# Reading a nanobody's interface with a CoiA nuclease-like domain, one change at a time

The target is the competence protein CoiA nuclease-like domain-containing protein from Bacteroidota, and the binder is a nanobody. Every structure and every binding outcome here is a computed prediction; nothing was measured in the lab. Residues are numbered straight along each chain shown.

Target sequence: MKFALIEGKRTEATKGAKGSCPSCGSELIARCGELKVNHWAHKSIRKCDSWWEKETEWHRSWKAHYPNDWQEIVMSDEITGEKHIADVRTIHNLVIEFQHSHIKTQERISREKFYKNLIWIVDGTRLQRDYPRFLRSFESFRQVQEGVFIVDFPDEVFPKSWLKSTVPVVFDFHGFSANGHDEIKNTLWCLLPQQQKTQAVVIGLKRSAFVKITHNHEKLFITKNKPEQQQPLTSLTSSRNIQRRGPLIDYIEKRQSSNQHRTRKGKRK

Starting nanobody: QVQLQESGGGLVQPGGSLRLSCAASGTSSLSFLVGWYRQAPGKERELVASILANGRTSYAESVEGRFTISRDNVKNTLYLQMNSLKPEDTAMYYCRDFLDDSWGQGTQVTVSS

Predicted starting complex, target first:
Amino acid sequence: MKFALIEGKRTEATKGAKGSCPSCGSELIARCGELKVNHWAHKSIRKCDSWWEKETEWHRSWKAHYPNDWQEIVMSDEITGEKHIADVRTIHNLVIEFQHSHIKTQERISREKFYKNLIWIVDGTRLQRDYPRFLRSFESFRQVQEGVFIVDFPDEVFPKSWLKSTVPVVFDFHGFSANGHDEIKNTLWCLLPQQQKTQAVVIGLKRSAFVKITHNHEKLFITKNKPEQQQPLTSLTSSRNIQRRGPLIDYIEKRQSSNQHRTRKGKRK
Amino acid sequence: QVQLQESGGGLVQPGGSLRLSCAASGTSSLSFLVGWYRQAPGKERELVASILANGRTSYAESVEGRFTISRDNVKNTLYLQMNSLKPEDTAMYYCRDFLDDSWGQGTQVTVSS
């Protein structure tokens, strides 16, 4: 955890400090080693929020896009008194949860019901083979609009635990730390919730666009009944560079036509 | 699961207009991404137009400027306004819900003098 209560004030960990958990009130101890950023830890993680996973540099890098006042927000069910700590809750009541480790289906369902207006950000590199699997499957994605794709066999692309999510699931393949030339890796890949799991709709988003939209709006995608409400969603679309004659588009066109006899004359215009 | 029913097809002269409708029925609503396909005899089914729940549209080059896709999220209905129809537009027209992977039964459009 980034914050503990010391005399009622949200405080970052310093060496030798003690504080209380904002959710359960139990004692937190400061962890100020060389391998991780300073953080607070419970004596027993099972005493407080069973959904809270061990914080990584990936979690901290994501939280850093949002004001401190939006980070690590205690949420309560008014009827049951159940309490959990949201990674981010925006001023628009949007919850963003960052998931690095494996999540069990029952836990995912419970967290989605509790937070209600939720987006998942998933570490898409949890296993070394995860990004290579996504990249190979991208060849078969069918583009229906700029940055909007149909995936025919989503169970071959995405971990099973996410396929039945009732909220948007955004996969981060750490493109920020990549060589900077891999447009697929540099794109956030949003798996939309569906009523049936035979196919998936996947939307490519720039990281900067995702952060801007979640700062300014209560939802990632707004259902419009009237035309004048188009502008927020146009900022959610994938990079125009993915749709233009960039390396990714040329790669897709080359792969899609590999099973046909192509004449050299087809390369003009 | 959404159930889709197309209507509004028929016979029309070249340069004429038709408006196709696709009603979603049952307990389900139209999803975030829906569209129209067409299939001419002996040809593969092709995407004609698509529309997002926010109103963003895309069109095949062959129909751009002549066809207009729209959706009414309150009435749960998808539309295709087809203007300046050509004999090449003769096909069976299908609506599709991409997230539900559902198809309508189709409505025939015939453009003939």

## CDR2 and the end of CDR3

The first parent is the starting nanobody. In its CDR2, Ser50 hydrogen-bonds to the target's Gln145, through its backbone as well as its side chain, while Thr57 only grazes that glutamine. The mutant is Ser50Trp + Thr57His. In which direction does predicted binding move?

Result: it deteriorates, by a large margin. The model no longer places either new residue with confidence, so there are no new contacts to read. A likely reason is size: tryptophan is far bulkier than the serine that fitted against Gln145. The two changes came together, though, so the histidine may share the blame.

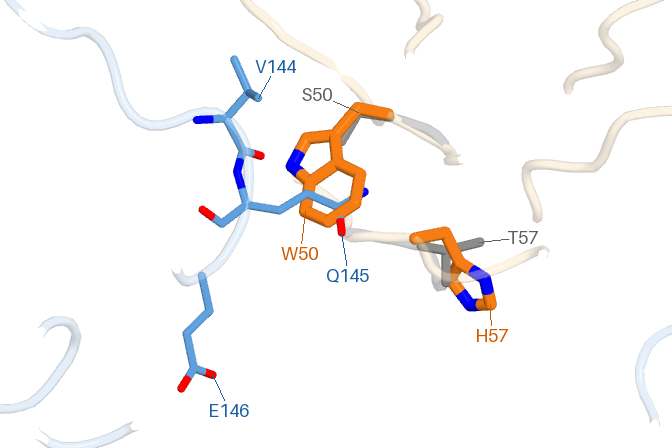
Ser50Trp + Thr57His, with the old side chains in gray, the new ones in orange and the target's Val144, Gln145 and Glu146 in blue. Here and below, any dashes link polar atoms that lie close in one sampled model; the text goes by what most predictions agree on, which may be fewer bonds.

Near the end of CDR3, the binder's Asp101 packs against the target's Gln199. Asp101Gly removes both the side chain and its negative charge. If this mutant were built, would it be expected to beat the parent?

Result: most likely yes, and by a large margin. Gly101 makes only light contact with the target's Gln196, but the backbone of the neighboring Phe98 gains a predicted hydrogen bond to that same residue. Perhaps the loop sits better here without a side chain to accommodate. Asp101Gly is carried forward into the new parent.

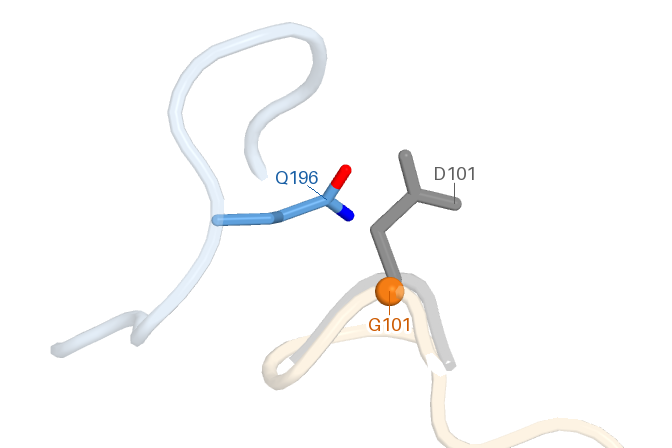
Asp101Gly, with the target's Gln196.

Back in CDR2, the parent's Asn54 packs on the target's Ile249. Asn54Asp keeps the size almost unchanged but adds a negative charge. Is predicted binding higher or lower after the change?

Result: neither; it is essentially the same. The binder shifts in the model, and Asp54 now lightly touches the target's Ile222 and Lys224 instead of packing on Ile249. Aspartate and lysine carry opposite charges, which may help offset the lost packing. The parent stays as it was.

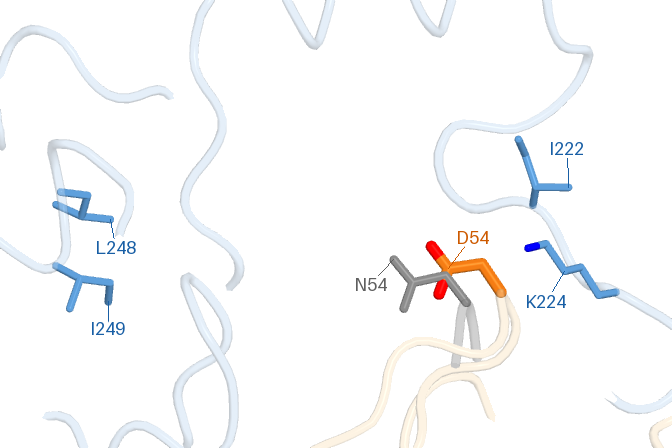
Asn54Asp, with the target's Ile222, Lys224, Leu248 and Ile249.

Two other CDR2 residues meet the target nearby. Leu52 packs on Gln145, and Arg56 hydrogen-bonds to Gln145 through its backbone while packing on Ile249. The mutant is Leu52Met + Arg56Tyr. Is it predicted to be an improvement or a regression?

Result: a regression, and a large one. Neither new residue is placed reliably, so the contacts do not explain the loss. Nor can it be assigned to one change, since methionine and tyrosine arrived together. The parent is kept.

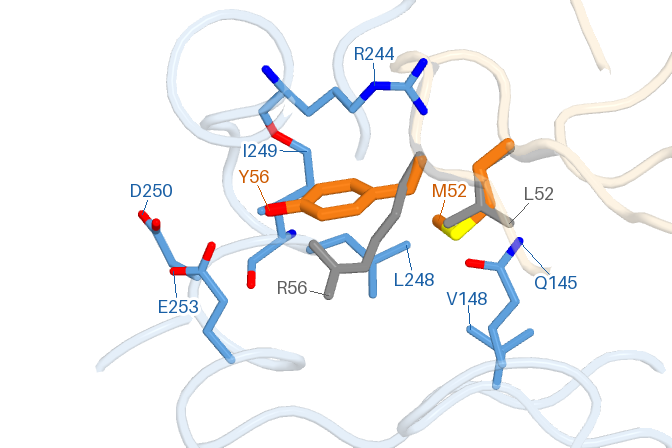
Leu52Met + Arg56Tyr, with target residues including Gln145, Val148, Leu248 and Ile249.

The next mutant returns to Ser50, which still hydrogen-bonds to the target's Gln145, and to Asn54, which still packs on Ile249. It carries Ser50Arg + Asn54Ser. Better, worse or tie?

Result: worse, by a large predicted margin. Once again the model offers no trustworthy placement for the new side chains. Arginine is long and charged where serine was small and neutral, a plausible source of trouble, but Asn54Ser cannot be cleared because the two were not separated. The parent does not change.

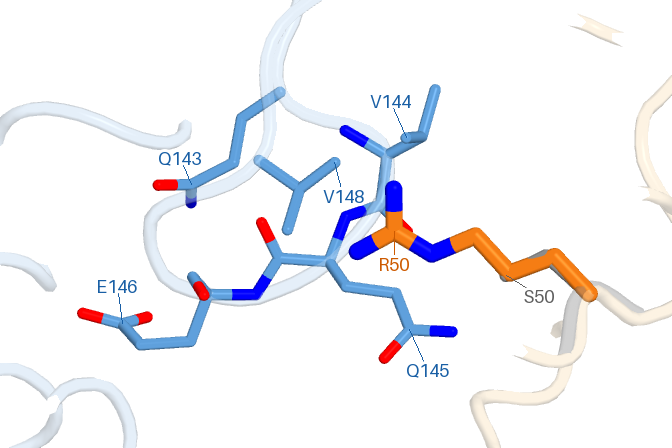
Ser50Arg, with target residues including Val144, Gln145, Glu146 and Val148.

## CDR2 and CDR3 together

Ser58, late in CDR2, packs on the target's Gln145. Leu99, in CDR3, packs on Leu192, Gln194 and Val201 and shares a backbone-to-backbone hydrogen bond with Gln195. The mutant is Ser58Gly + Leu99Tyr. Which way does predicted binding go?

Result: it improves, plainly. Gly58 keeps only a light touch on Gln145, while Tyr99 packs on the target's Leu192, Pro193 and Phe221. The binder also shifts, giving up some contacts, including the hydrogen bond to Gln195. An aromatic ring suits a surface of proline and phenylalanine, which may be part of the gain, but the pair was tested together and neither change earns sole credit. Both are carried forward.

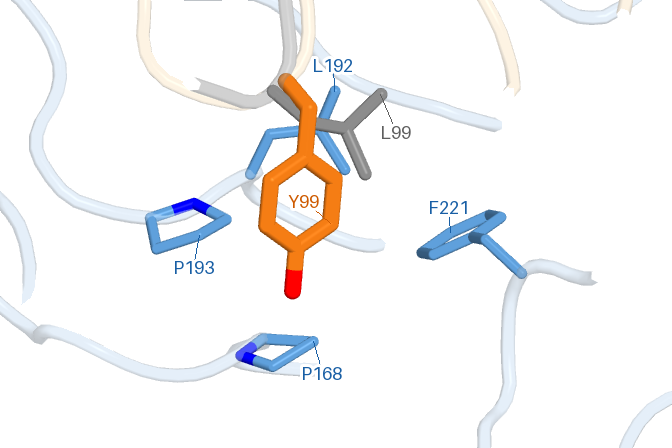
Leu99Tyr, with the target's Pro168, Leu192, Pro193 and Phe221.

## CDR1

In the new parent, Phe32 of CDR1 packs on three hydrophobic target residues: Leu192, Ile203 and Phe221. Phe32Tyr keeps the ring and adds a hydroxyl group. Assuming it were made, would this mutant be expected to outdo the parent?

Result: probably not; it is predicted to fall short. Tyr32 keeps Phe221 but exchanges Leu192 and Ile203 for Ile222 and Leu233, and the binder's Arg96 loses its hydrogen bond to the target's Gln199. The added polar group probably sits poorly in such a greasy site. Phe32 stays.

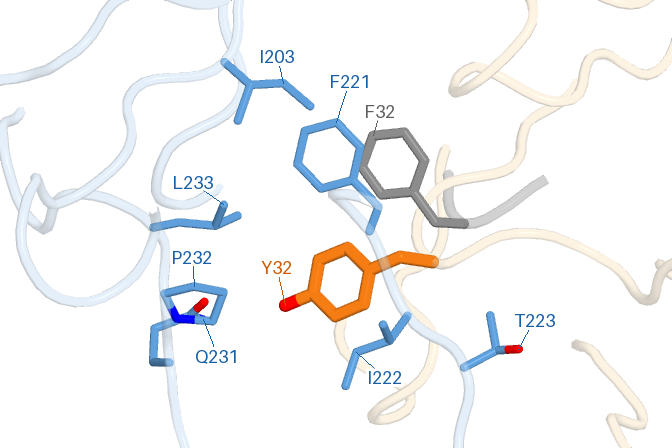
Phe32Tyr, with target residues including Ile203, Phe221, Ile222 and Leu233.

Leu30, also in CDR1, does no more than brush the target's Thr223. Leu30Ser replaces a hydrophobic side chain with a small polar one. Is binding predicted to be higher or lower?

Result: lower, and by a lot. The model loses confidence in how the mutant docks. So slight a contact with Thr223 does not account for so large a drop, and the cause stays open. The parent is unchanged.

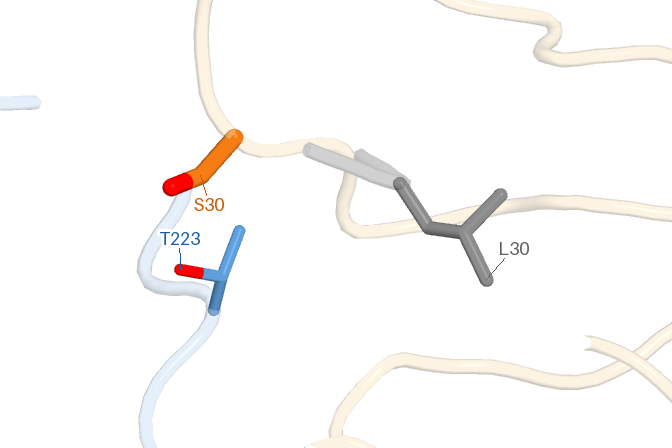
Leu30Ser, with the target's Thr223.

Leu33, at the end of CDR1, packs on the target's Val148 in the current parent. Leu33Tyr brings in a larger, aromatic side chain with a hydroxyl group. In predicted binding, is this an improvement or a regression?

Result: a regression, again large. There is no dependable placement for Tyr33, so its contacts cannot be compared. Polarity is a reasonable suspect, since the hydroxyl would have to sit among valines. Leu33 is retained.

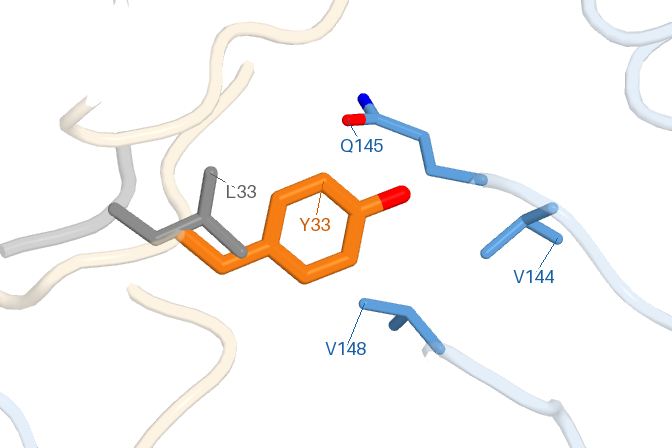
Leu33Tyr, with the target's Val144, Gln145 and Val148.

Phe32 is now changed to another hydrophobic residue. In the parent it still packs on Leu192, Ile203 and Phe221, and Phe32Leu gives up the aromatic ring. Better, worse or tie?

Result: worse, by a wide predicted margin. The pose shifts and Leu32 holds on to Phe221 alone, although the binder's Asn73 picks up packing on Thr223. Leucine is hydrophobic but lacks the flat ring, which probably matters for filling this site. The parent remains.

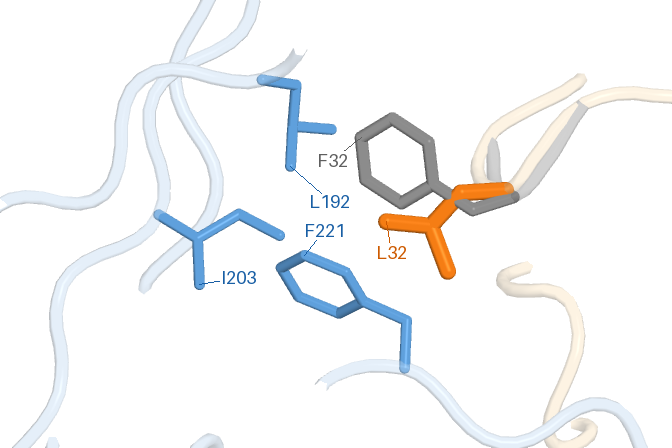
Phe32Leu, with the target's Leu192, Ile203 and Phe221.

The next mutant joins Phe32Ile to a CDR2 change, Thr57Ala. Phe32 has the same three partners as before, and Thr57 barely reaches the target's Gln145. In which direction is binding predicted to move?

Result: downward, sharply. Ile32 keeps Leu192 and Phe221 but loses Ile203, while Ala57 touches Gln145 as lightly as threonine did. Other contacts go too, among them Arg96's hydrogen bond to Gln199 and Tyr99's packing on Phe221. The missing ring at position 32 is a likely contributor, though the pair does not isolate it. Neither change is kept.

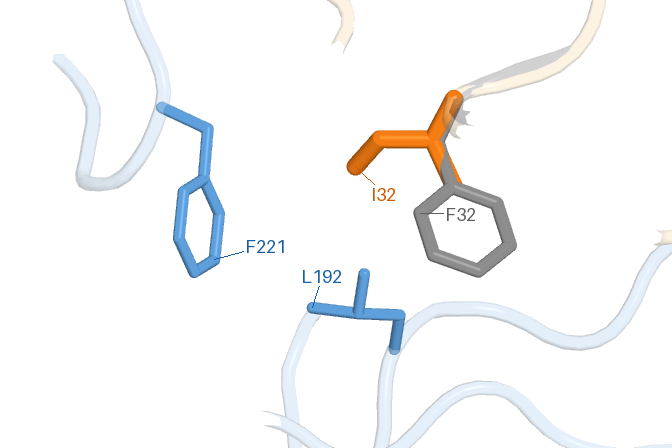
Phe32Ile, with the target's Leu192 and Phe221.

Leu30 comes up once more, still just grazing Thr223. Leu30Phe keeps the position hydrophobic and makes it larger and aromatic. Would this mutant, if built, be expected to surpass the parent?

Result: probably not; the prediction has it falling short. Phe30 touches Thr223 as faintly as leucine did, and the binder shifts slightly in the model. The contacts do not show why binding should suffer. Leu30 stays.

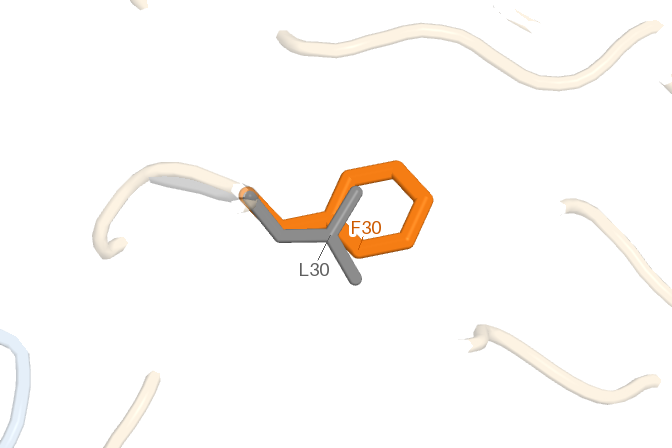
Leu30Phe, where no target residue is close enough to be drawn.

Leu33, packed on Val148, is now changed to phenylalanine. Leu33Phe adds an aromatic ring without adding a polar group. Is predicted binding higher or lower?

Result: neither; the two are about even. Phe33 packs on the target's Val144, Val148 and Val201, more partners than leucine had, yet without a predicted gain. Its tolerance, next to the failure of tyrosine, fits the idea that a hydroxyl is unwelcome here. A tie leaves the parent in place.

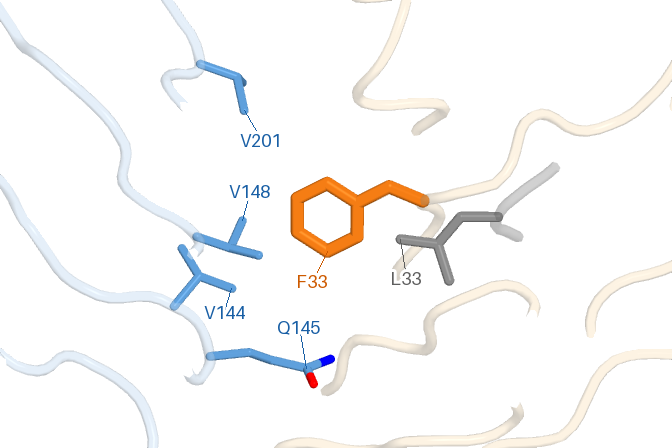
Leu33Phe, with the target's Val144, Gln145, Val148 and Val201.

## The CDR3 tip

Asp100 sits beside Tyr99 and lightly touches the target's Pro193 and Gln194. Asp100Gln swaps a negative charge for a longer, neutral side chain. Is the mutant predicted to be an improvement or a regression?

Result: an improvement, and a plain one. Gln100 itself only skims Gln194, but the pose shifts so that Tyr99 also packs on the target's Pro168 and Asn54 packs on Pro227. Losing a charge that had no opposite partner among its contacts may help. Asp100Gln joins the parent.

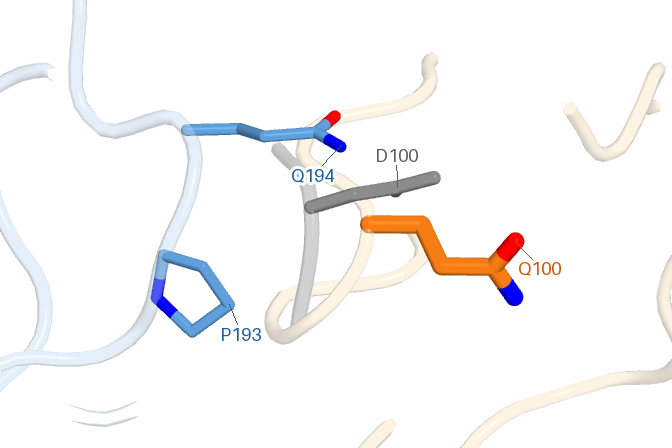
Asp100Gln, with the target's Pro193 and Gln194.

## CDR1 beside the updated CDR3

Phe32Tyr is now tried on the parent that carries Gln100. Phe32 again packs on Leu192, Ile203 and Phe221. Better, worse or tie?

Result: worse, and by a large predicted margin. Tyr32 packs only on Phe221, losing Leu192 and Ile203. As on the earlier parent, an added hydroxyl seems a poor match for these hydrophobic partners. Phe32 is kept.

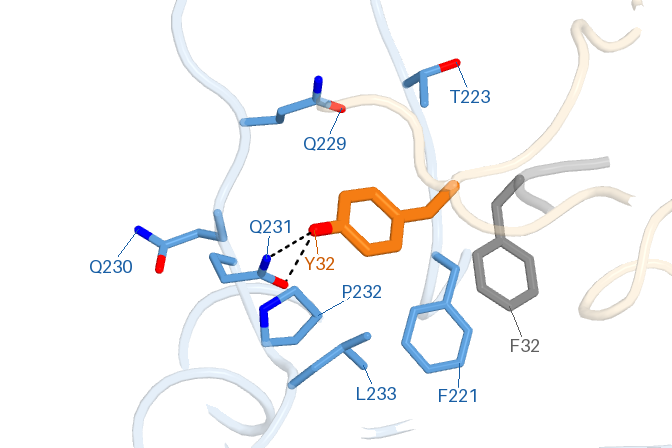
Phe32Tyr on the Gln100 parent, with target residues including Phe221, Thr223, Gln231 and Leu233.

## CDR3 position 101

Gly101 makes slight contact with the target's Gln194. Gly101Asp puts back the aspartate of the starting nanobody, now beside Tyr99 and Gln100. Which way does predicted binding go?

Result: it deteriorates greatly. The mutant docks differently in the model, with Asp101 just touching Gln196. This agrees with the earlier change in the opposite direction, and suggests that a charged side chain is still a burden here. Gly101 stays.

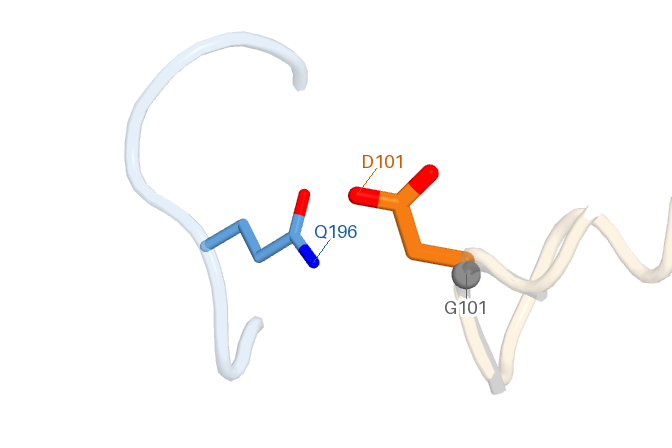
Gly101Asp, with the target's Gln196.

Gly101Leu tests the same position with a side chain that is bulky but uncharged. The parent's glycine is still only skimming Gln194. Would this mutant be expected to bind better than the parent?

Result: probably not; it is predicted to fall far short. Leu101 packs on Gln194 and Gln195, and Ser50 gains a backbone hydrogen bond to Gln145, but Tyr99 loses its packing on Pro168. Since a neutral side chain fails as well, charge alone cannot be the problem; bulk of any kind may disturb the loop. The parent stands.

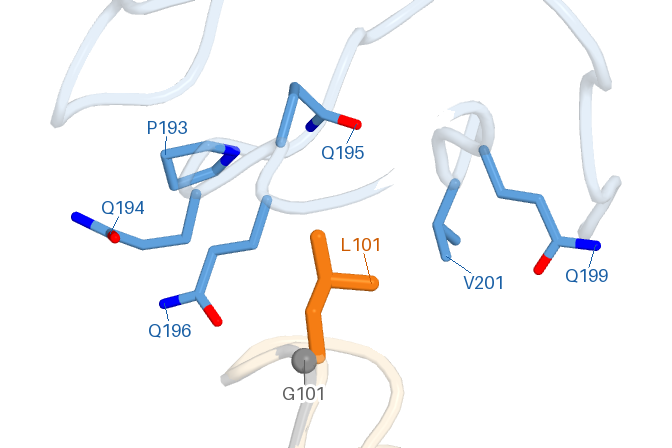
Gly101Leu, with target residues including Pro193, Gln194, Gln195 and Gln199.

## The best design

The best design overall is the parent that took on Asp100Gln. It differs from the starting nanobody by Ser58Gly, Leu99Tyr, Asp100Gln and Asp101Gly, and its predicted binding is far better.

Final nanobody: QVQLQESGGGLVQPGGSLRLSCAASGTSSLSFLVGWYRQAPGKERELVASILANGRTGYAESVEGRFTISRDNVKNTLYLQMNSLKPEDTAMYYCRDFYQGSWGQGTQVTVSS

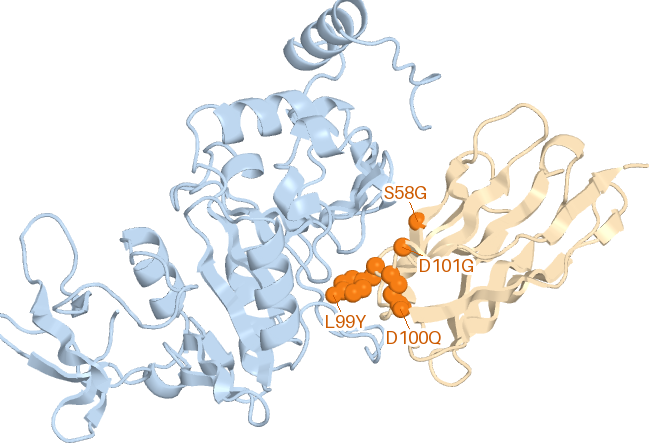
The whole final complex, with the target in pale blue, the binder in pale orange and the side chains that differ from the start as orange spheres.

## What this target wants from a binder

The predictions favor a hydrophobic, aromatic core. Phe32 is its clearest anchor, packing on Leu192, Ile203 and Phe221. Tyrosine, leucine and isoleucine all did worse there, and all lost Ile203, though isoleucine was tested only alongside another change. Position 33 favors a purely hydrophobic side chain: leucine and phenylalanine come out even, while tyrosine fails. Leucine is also the best residue tried at position 30, for reasons the contacts do not reveal.

In CDR3, tyrosine at 99 offers an aromatic face to Pro168, Leu192, Pro193 and Phe221, although its benefit was never separated from that of Gly58. Neutral glutamine is favored over aspartate at 100. Position 101 favors glycine, with both aspartate and leucine predicted to be costly.

CDR2 looks best left mostly alone. Small Ser50 hydrogen-bonds to Gln145, Leu52 packs on the same residue, and Arg56 forms a salt bridge with Glu146 in the final model. Mutants that altered these positions fared badly, but always in pairs, so the warning is firm for the combinations and softer for each single change. Asn54 tolerates aspartate without gaining from it. For this surface, the predictions advise against polar groups in the hydrophobic core, large side chains at 50, and any side chain at 101 without a strong reason to add one.